Scientist: This site on a DUF1902 domain-containing protein from Sphingomonadaceae mixes acidic side chains, arginines and hydrophobic patches. How does an antibody satisfy all three?

The target: MAAFRICFFNEIPDSTGHDHHCCQRSIEILEAADVEEAIALAIREFEELEKIARWDLHAHTYECAPLDMDI

The starting Fv: VH: QVQLKQSGAELVRPGASVKLSCKASGYRFVINNMNWLKKRPGQGLEWIARIFILNGNVYYNENFKDKATLTAEKSSSNVYMQLSSLTSEDSAVYFCARERLRGEGGSTMYLDVWGTGTTVTVSS VL: DIVMTQSQKFMSTSGGDRVSITCKTSQNVDNFLAWFQQKPGQSPKLLIYSASRRYTGVSDRFTGSGSGTEFIFTISYAQSEDLADYFCHQYVENPETFGAGTKLELK

Modelled complex:
Amino acid sequence: MAAFRICFFNEIPDSTGHDHHCCQRSIEILEAADVEEAIALAIREFEELEKIARWDLHAHTYECAPLDMDI
Amino acid sequence: QVQLKQSGAELVRPGASVKLSCKASGYRFVINNMNWLKKRPGQGLEWIARIFILNGNVYYNENFKDKATLTAEKSSSNVYMQLSSLTSEDSAVYFCARERLRGEGGSTMYLDVWGTGTTVTVSS
Amino acid sequence: DIVMTQSQKFMSTSGGDRVSITCKTSQNVDNFLAWFQQKPGQSPKLLIYSASRRYTGVSDRFTGSGSGTEFIFTISYAQSEDLADYFCHQYVENPETFGAGTKLELK
């Protein structure tokens, strides 16, 4: 089992029309067998927290990284 | 070769229960959702429920939460739907359909693979 | 629940013509709308998702357009293999809902 952080991003235009890659929400999955399971769990949690049926209603993309577990 | 193989036709009596099965193959079962849908002649499809296989959590259409119960068996890649207290209104073709949480381009791919359908006939 | 309305129950084609099927929704569904084809005795097939994107392997004769509450599905050159039931589907919120369908028939 491994830990992961999944960030859900939106592309937000500024006043000049340039898009910014903005984190909508960050979710930590503390126990998953691999990255694919961590992403699936995070998507489900994102949907619960955002109160939506589909994650891509509130986010354009996501990025997954291993969670560095400090003491 | 993604496939959803559904159990055979059922002829059942009013008041009984029936358990339908949907066996998945050709993809990673546990990281996806499975949906069940009802089709009666002359009517649109009705969405019954969705199960997230990895943790077994189910979201039911309110109209079906006293009728249907979804379960999954990860080891055999099976999803089951039990229909209880059957009436003639439950006579229909029932489909399972896969929903990928992430498809090509990162988007959710909705109901992209369907099972063959199971006909349930409730008779006196 | 979001009501999906396909006002055309039947559409006729003499072959080779352009066929358009409409779907109206009772609430804004953004682009979370799909189109399915179902032939007699078969399972539904996904044709269009995200309002306008073709699913893998779907002919470019099938197109989808619209957003929000009004959507159009178009077959640019209808053929005999296109005789089927066509229905829209919203997946923006639970419960997911479907149009009643439009049956494409040969004239």
């Amino acid at each position: 089992m491994a830990a992961f952080r999944i960030c859900f991003f939106n592309e937000i235009p500024d006043s000049t029309g340039h898009d910014h890659h903005c984190c909508q929400r960050s979710i930590e999955i503390l126990e998953a067998a691999d990255v694919e399971e961590a992403i699936a769990l995070a998507i489900r949690e994102f949907e619960e927290l955002e109160k939506i049926a589909r994650w891509d209603l509130h986010a354009h993309t996501y990025e997954c990284a291993p969670l560095d577990m400090d003491i | 070769q993604v496939q959803l193989k559904q159990s055979g036709a059922e002829l059942v009596r009013p008041g009984a229960s029936v358990k339908l099965s949907c066996k998945a193959s050709g993809y990673r079962f546990v990281i996806n959702n499975m949906n069940w849908l009802k089709k009666r002649p002359g009517q649109g499809l009705e969405w019954i429920a969705r199960i997230f296989i990895l943790n077994g959590n189910v979201y039911y259409n309110e109209n079906f939460k006293d009728k249907a119960t979804l379960t999954a068996e990860k080891s055999s890649s099976n999803v089951y739907m039990q229909l209880s207290s059957l009436t003639s209104e439950d006579s229909a073709v029932y489909f399972c359909a896969r929903e990928r949480l992430r498809g090509e381009g990162g988007s959710t791919m909705y109901l992209d693979v369907w099972g063959t359908g199971t006909t349930v006939t409730v008779s006196s | 629940d979001i009501v999906m309305t396909q006002s055309q129950k039947f559409m006729s084609t003499s072959g080779g013509d352009r066929v358009s099927i409409t779907c109206k929704t009772s609430q804004n569904v953004d682009n979370f709308l799909a189109w399915f084809q179902q032939k007699p005795g078969q399972s539904p097939k996904l044709l269009i998702y995200s309002a306008s994107r073709r699913y893998t392997g779907v002919s470019d004769r099938f197109t989808g357009s619209g957003s929000g509450t009004e959507f159009i599905f178009t077959i640019s050159y209808a053929q005999s293999e296109d005789l089927a039931d066509y229905f829209c589907h919203q997946y923006v919120e639970n419960p997911e809902t479907f149009g009643a369908g439009t049956k494409l028939e040969l004239k």

Colleague: We have only predictions: every structure and outcome here is computed, not measured. Numbering is sequential along each chain. HC and LC mark the antibody's heavy and light chains; unprefixed residues are the target's.

Scientist: True or false: HC R28N outperforms the starting baseline.

Colleague: False, it is predicted to underperform. In CDR-H1, HC R28 forms salt bridges with D34 and E37, which neutral asparagine cannot. The variant has no reliable pose, suggesting that charge helps anchor it.

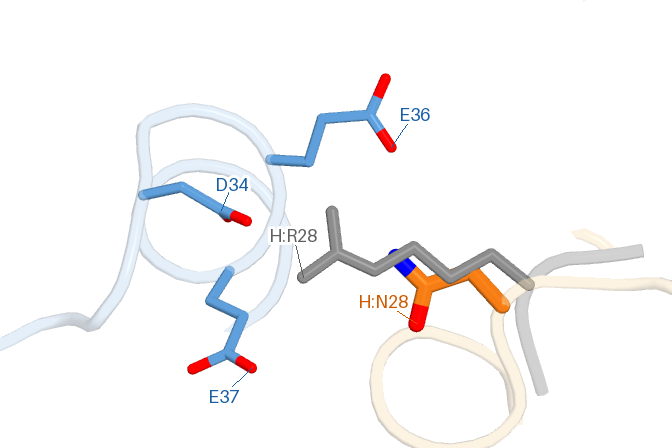
HC R28N near D34, E36 and E37, with the old side chain gray, the new orange and target residues blue. Throughout, dashed lines are the polar contacts of just the one model drawn; the text follows the consensus of the predictions, so the two can differ.

Scientist: HC Y110R: help, hindrance or neither?

Colleague: A predicted hindrance. This CDR-H3 tyrosine has no consistent target contact, and the variant's placement is uncertain, so contacts offer no explanation.

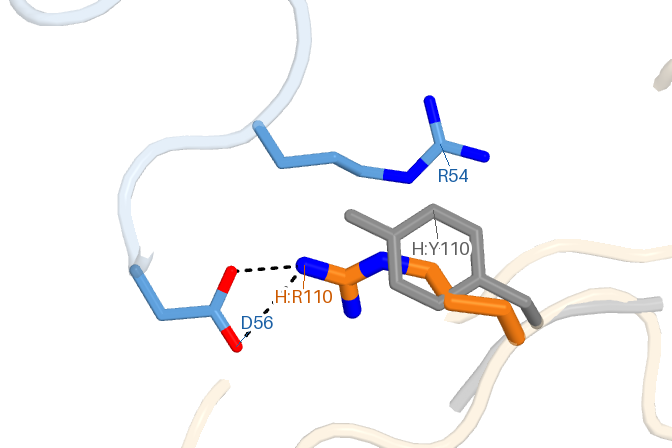
HC Y110R with R54 and D56.

Scientist: Is HC R102Y deleterious?

Colleague: No, it is predicted to be advantageous, and becomes the baseline. The CDR-H3 arginine pairs with E36, touches I39 and Y62, and hydrogen-bonds to Y62. Tyrosine keeps that packing, adds I43 and hydrogen-bonds to the E36 backbone instead. Covering hydrophobic surface apparently outweighs the salt bridge.

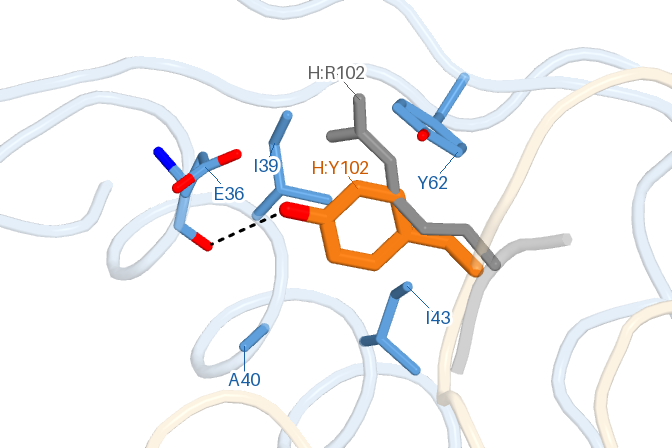
HC R102Y with E36, I39, A40, I43 and Y62.

Scientist: What does LC N94D do to engagement?

Colleague: It probably weakens it. Either residue merely grazes A53 from CDR-L3. Elsewhere, HC Y59 gains contact with R44 while HC Y102 loses its hydrogen bond, leaving the cause unclear.

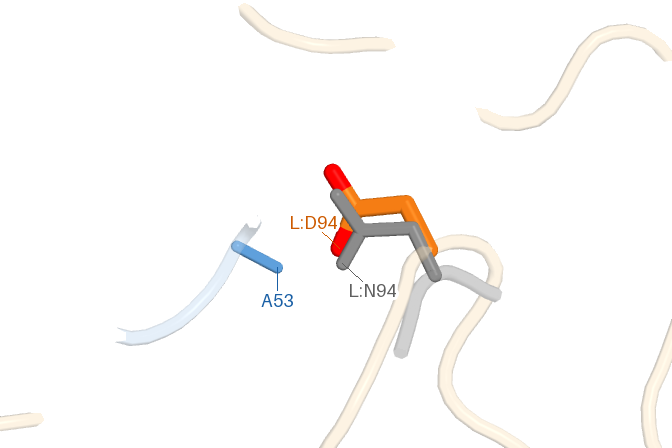
LC N94D beside A53.

Scientist: Is HC Y102E/LC E93L an improvement?

Colleague: No, a large predicted step backward, with no dependable pose. Glutamate replaces the ring against I39, I43 and Y62, and could repel E36. LC E93 only brushes A53, but the two effects cannot be separated.

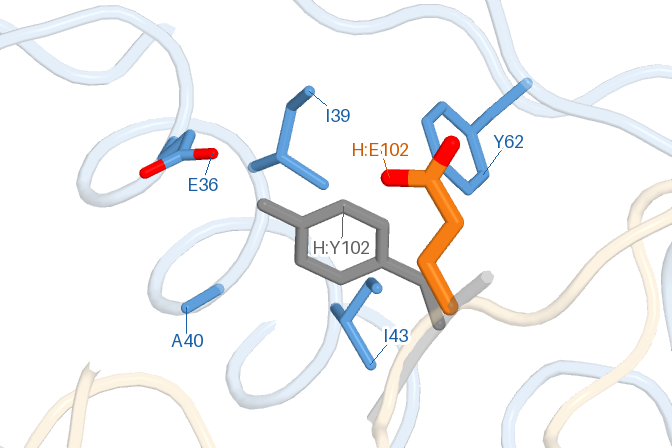
HC Y102E with E36, I39, A40, I43 and Y62.

Scientist: Is HC R50Y/F52V bad news?

Colleague: Yes, very bad in the prediction, and the pose is unresolved. In CDR-H2, removing HC R50 should relieve repulsion from R54, but valine is much smaller than the HC F52 ring lying against A40 and R44. Either mutation could be responsible.

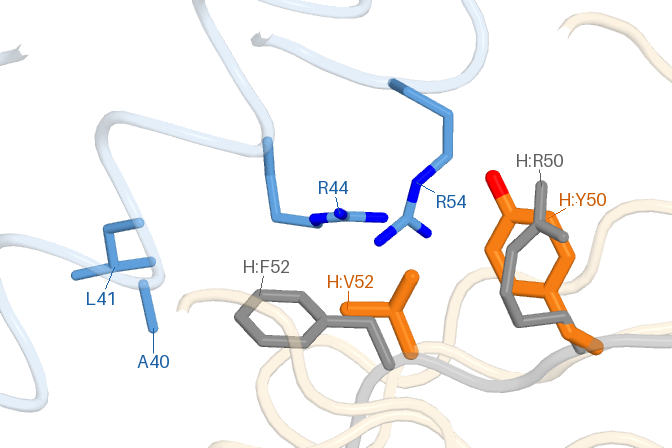
HC R50Y/F52V with A40, L41, R44 and R54.

Scientist: True or false: LC F32Y beats the baseline.

Colleague: True, as modelled, and it carries forward. The CDR-L1 ring keeps its contacts with D56 and L57, adds R54 and gains a hydrogen bond to D56. A hydroxyl seems to suit this partly polar surface.

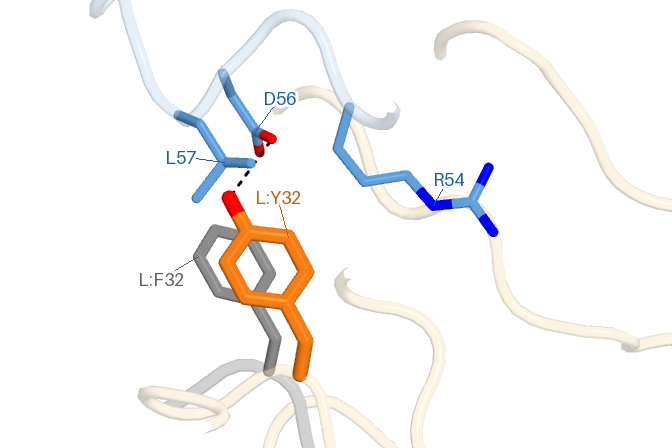
LC F32Y with R54, D56 and L57.

Scientist: Your verdict on HC Y102D?

Colleague: A computed hindrance. Aspartate holds none of tyrosine's contacts, and neighboring HC L101 loses its packing on R44 and backbone hydrogen bond to W55. A short acid seems ill suited to a hydrophobic patch bordered by E36.

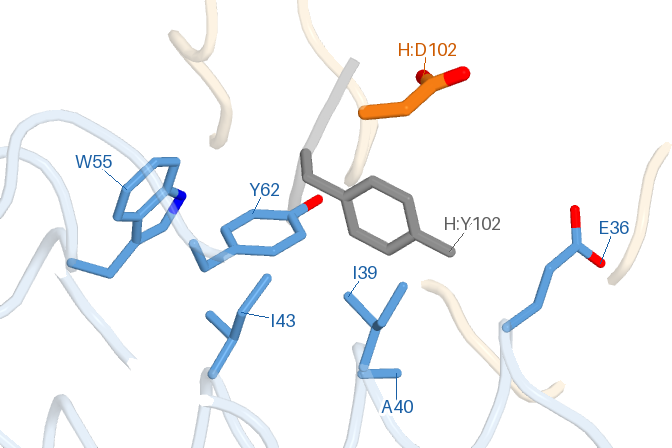
HC Y102D with E36, I39, A40, I43, W55 and Y62.

Scientist: Does LC Y32W harm binding?

Colleague: Yes, severely, by prediction. Tryptophan still touches D56 and L57 but loses R54 and the D56 hydrogen bond. Extra ring area evidently cannot replace tyrosine's fit.

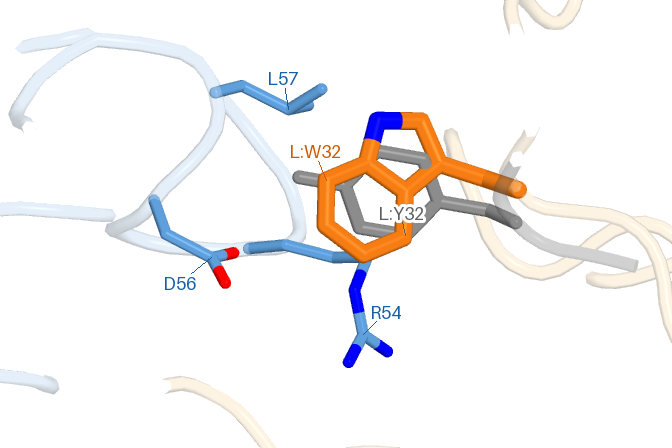
LC Y32W with R54, D56 and L57.

Scientist: Predict the consequence of HC M109Y/LC Y91F.

Colleague: Probably stronger engagement, and both join the baseline. In CDR-H3, methionine lies against R54; tyrosine adds W55 and a hydrogen bond to E47. In CDR-L3, LC F91 keeps the backbone hydrogen bond to R54 and adds A53. R54 loses both its salt bridge with HC E99 and its repulsive neighbor HC R50, while HC F52 leaves L41. Neither mutation earns the credit alone.

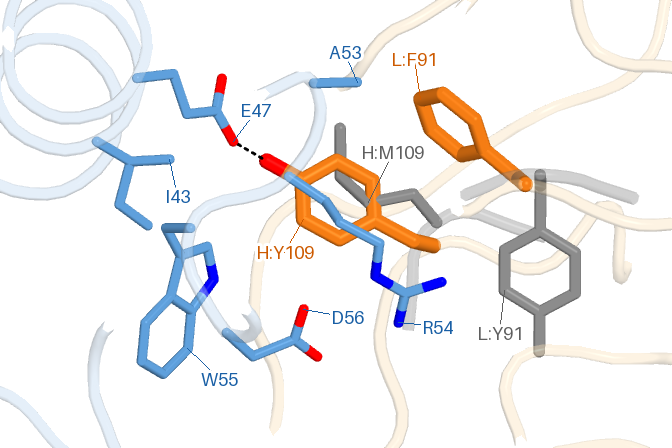
HC M109Y/LC Y91F with I43, E47, A53, R54, W55 and D56.

Scientist: Does HC F52Y/LC F91Y improve on that?

Colleague: No, it is modelled as a major step backward. HC Y52 keeps R44 but loses A40, and LC Y91 loses A53, although the HC E99 salt bridge returns, along with the HC R50 repulsion. Hydroxyls may fit poorly against these alanines, but their effects are entangled.

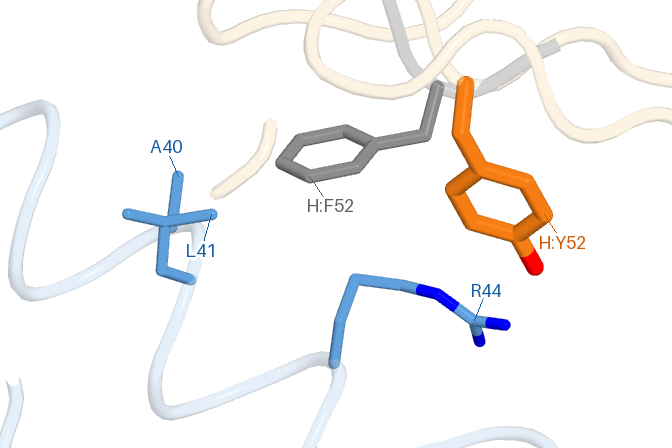
HC F52Y with A40, L41 and R44.

Scientist: HC Y109W: good news or bad?

Colleague: Very bad, the prediction says. Tryptophan retains R54 but gives up W55 and the E47 hydrogen bond. LC F91 also loses A53 and its hydrogen bond to R54, suggesting the bulkier ring disturbs its surroundings.

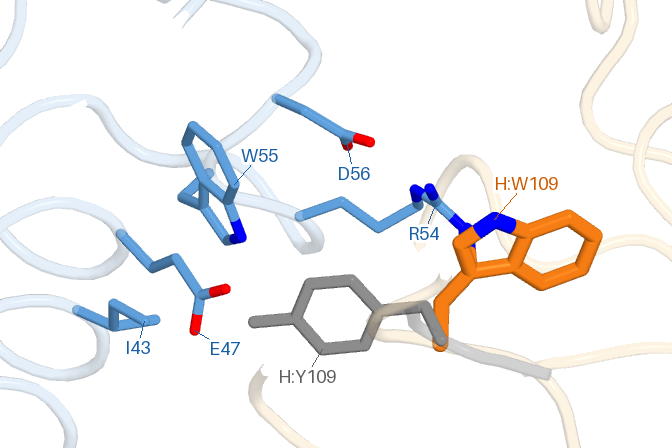
HC Y109W with I43, E47, R54, W55 and D56.

Scientist: True or false: HC I31E/F52P/L54F outperforms the baseline.

Colleague: False, it is expected to fall far short, with no trustworthy pose. The original residues cover the helix at E36, E37, A40, L41 and R44. Glutamate brings charge near two acids, proline removes a ring and phenylalanine adds bulk; any could contribute.

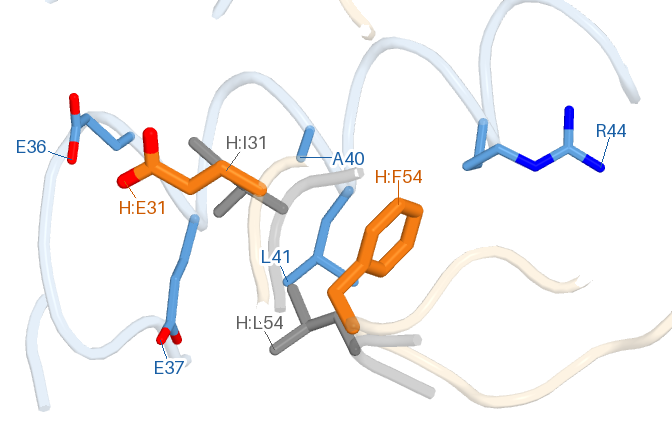
HC I31E/L54F, overlaid on the earlier design's pose, with E36, E37, A40, L41 and R44.

Scientist: Does HC N33D help or hinder?

Colleague: It hinders greatly in the model. The CDR-H1 asparagine has no stable contact, whereas aspartate forms a salt bridge with R44. But HC R50 now sits near R44 and R54, LC Y32 loses R54, and LC F91 loses A53. Those costs may outweigh both the new bridge and the restored one from HC E99.

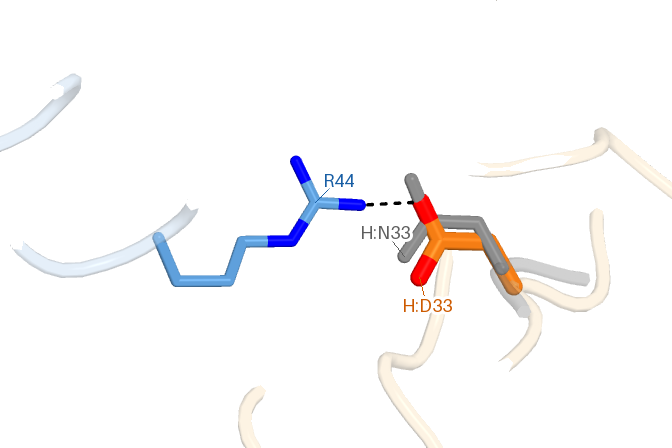
HC N33D beside R44.

Scientist: Is HC R28Y/L54E/Y102D deleterious?

Colleague: Yes, strongly so in the prediction, with no convincing pose. It removes the arginine now bridging D34, E36 and E37, swaps the leucine against E37 and L41 for an acid, and repeats the aspartate that is unfavorable alone.

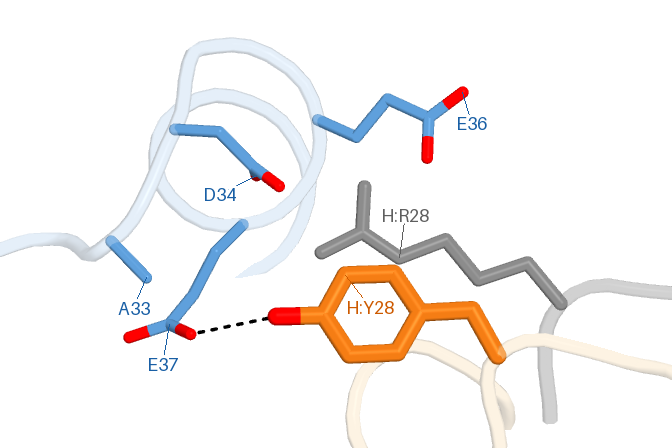
HC R28Y with A33, D34, E36 and E37.

Scientist: What follows from HC Y109F/LC Y32L?

Colleague: Probably much weaker engagement. HC F109 packs against R54, W55 and D56 but cannot hydrogen-bond to E47. LC L32 keeps only R54, losing L57 and the hydrogen bond now made to the D56 backbone. Both losses plausibly matter.

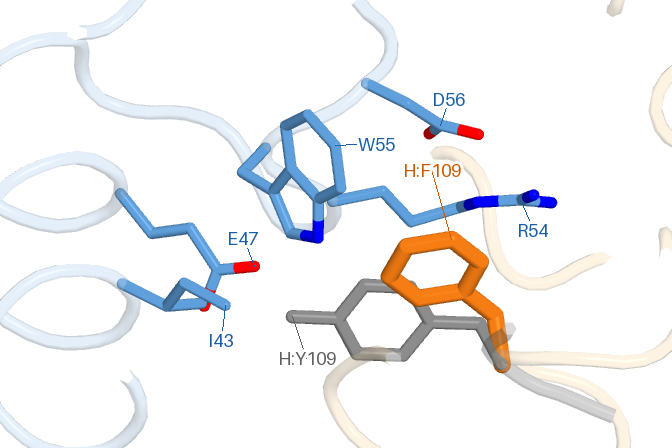
HC Y109F with I43, E47, R54, W55 and D56.

Scientist: Is HC Y102F/S107A/Y110E an improvement?

Colleague: Yes, a predicted improvement, and all three are kept. HC F102 gives up the E36 backbone hydrogen bond but packs against E36, I39, A40, I43 and Y62, so the hydroxyl appears dispensable. HC 107 makes no lasting contact either way, and HC E110 just reaches R54, perhaps offering weak attraction. Their individual shares are unknown.

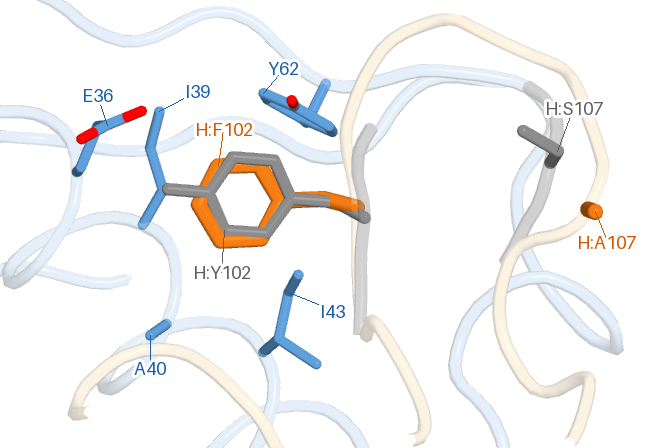
HC Y102F/S107A with E36, I39, A40, I43 and Y62.

Scientist: Which design is best overall?

Colleague: That one, carrying HC R102F/S107A/M109Y/Y110E and LC F32Y/Y91F. Its modelled interface is confident, and it is predicted to bind far better than the start.

Its sequence: VH: QVQLKQSGAELVRPGASVKLSCKASGYRFVINNMNWLKKRPGQGLEWIARIFILNGNVYYNENFKDKATLTAEKSSSNVYMQLSSLTSEDSAVYFCARERLFGEGGATYELDVWGTGTTVTVSS VL: DIVMTQSQKFMSTSGGDRVSITCKTSQNVDNYLAWFQQKPGQSPKLLIYSASRRYTGVSDRFTGSGSGTEFIFTISYAQSEDLADYFCHQFVENPETFGAGTKLELK

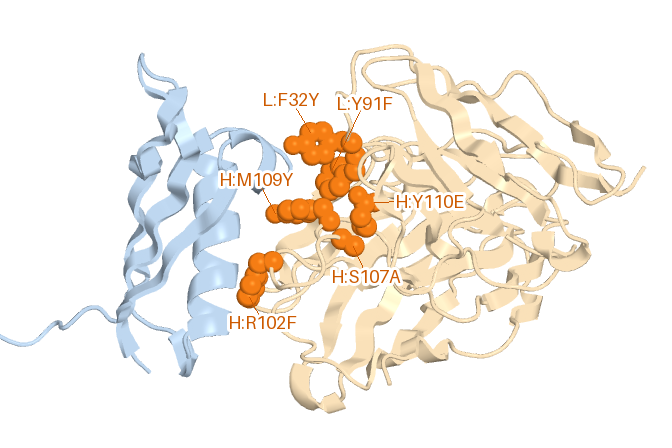
The final complex, with the target pale blue, the binder pale orange and side chains differing from the start as orange spheres.

Scientist: So what does this target want?

Colleague: The predictions favor arginine at HC 28 for the acidic cluster, hydrophobic HC I31, F52, L54 and L101 along the helix, and an aromatic ring at HC 102 over I39, I43 and Y62. Around R54, they favor tyrosines that both pack and hydrogen-bond, at HC 109 toward E47 and LC 32 toward D56, with LC F91 and V92 covering A53 and L57. They disfavor acids at HC 102, tryptophan in place of either tyrosine, and salt bridges gained at the expense of packing.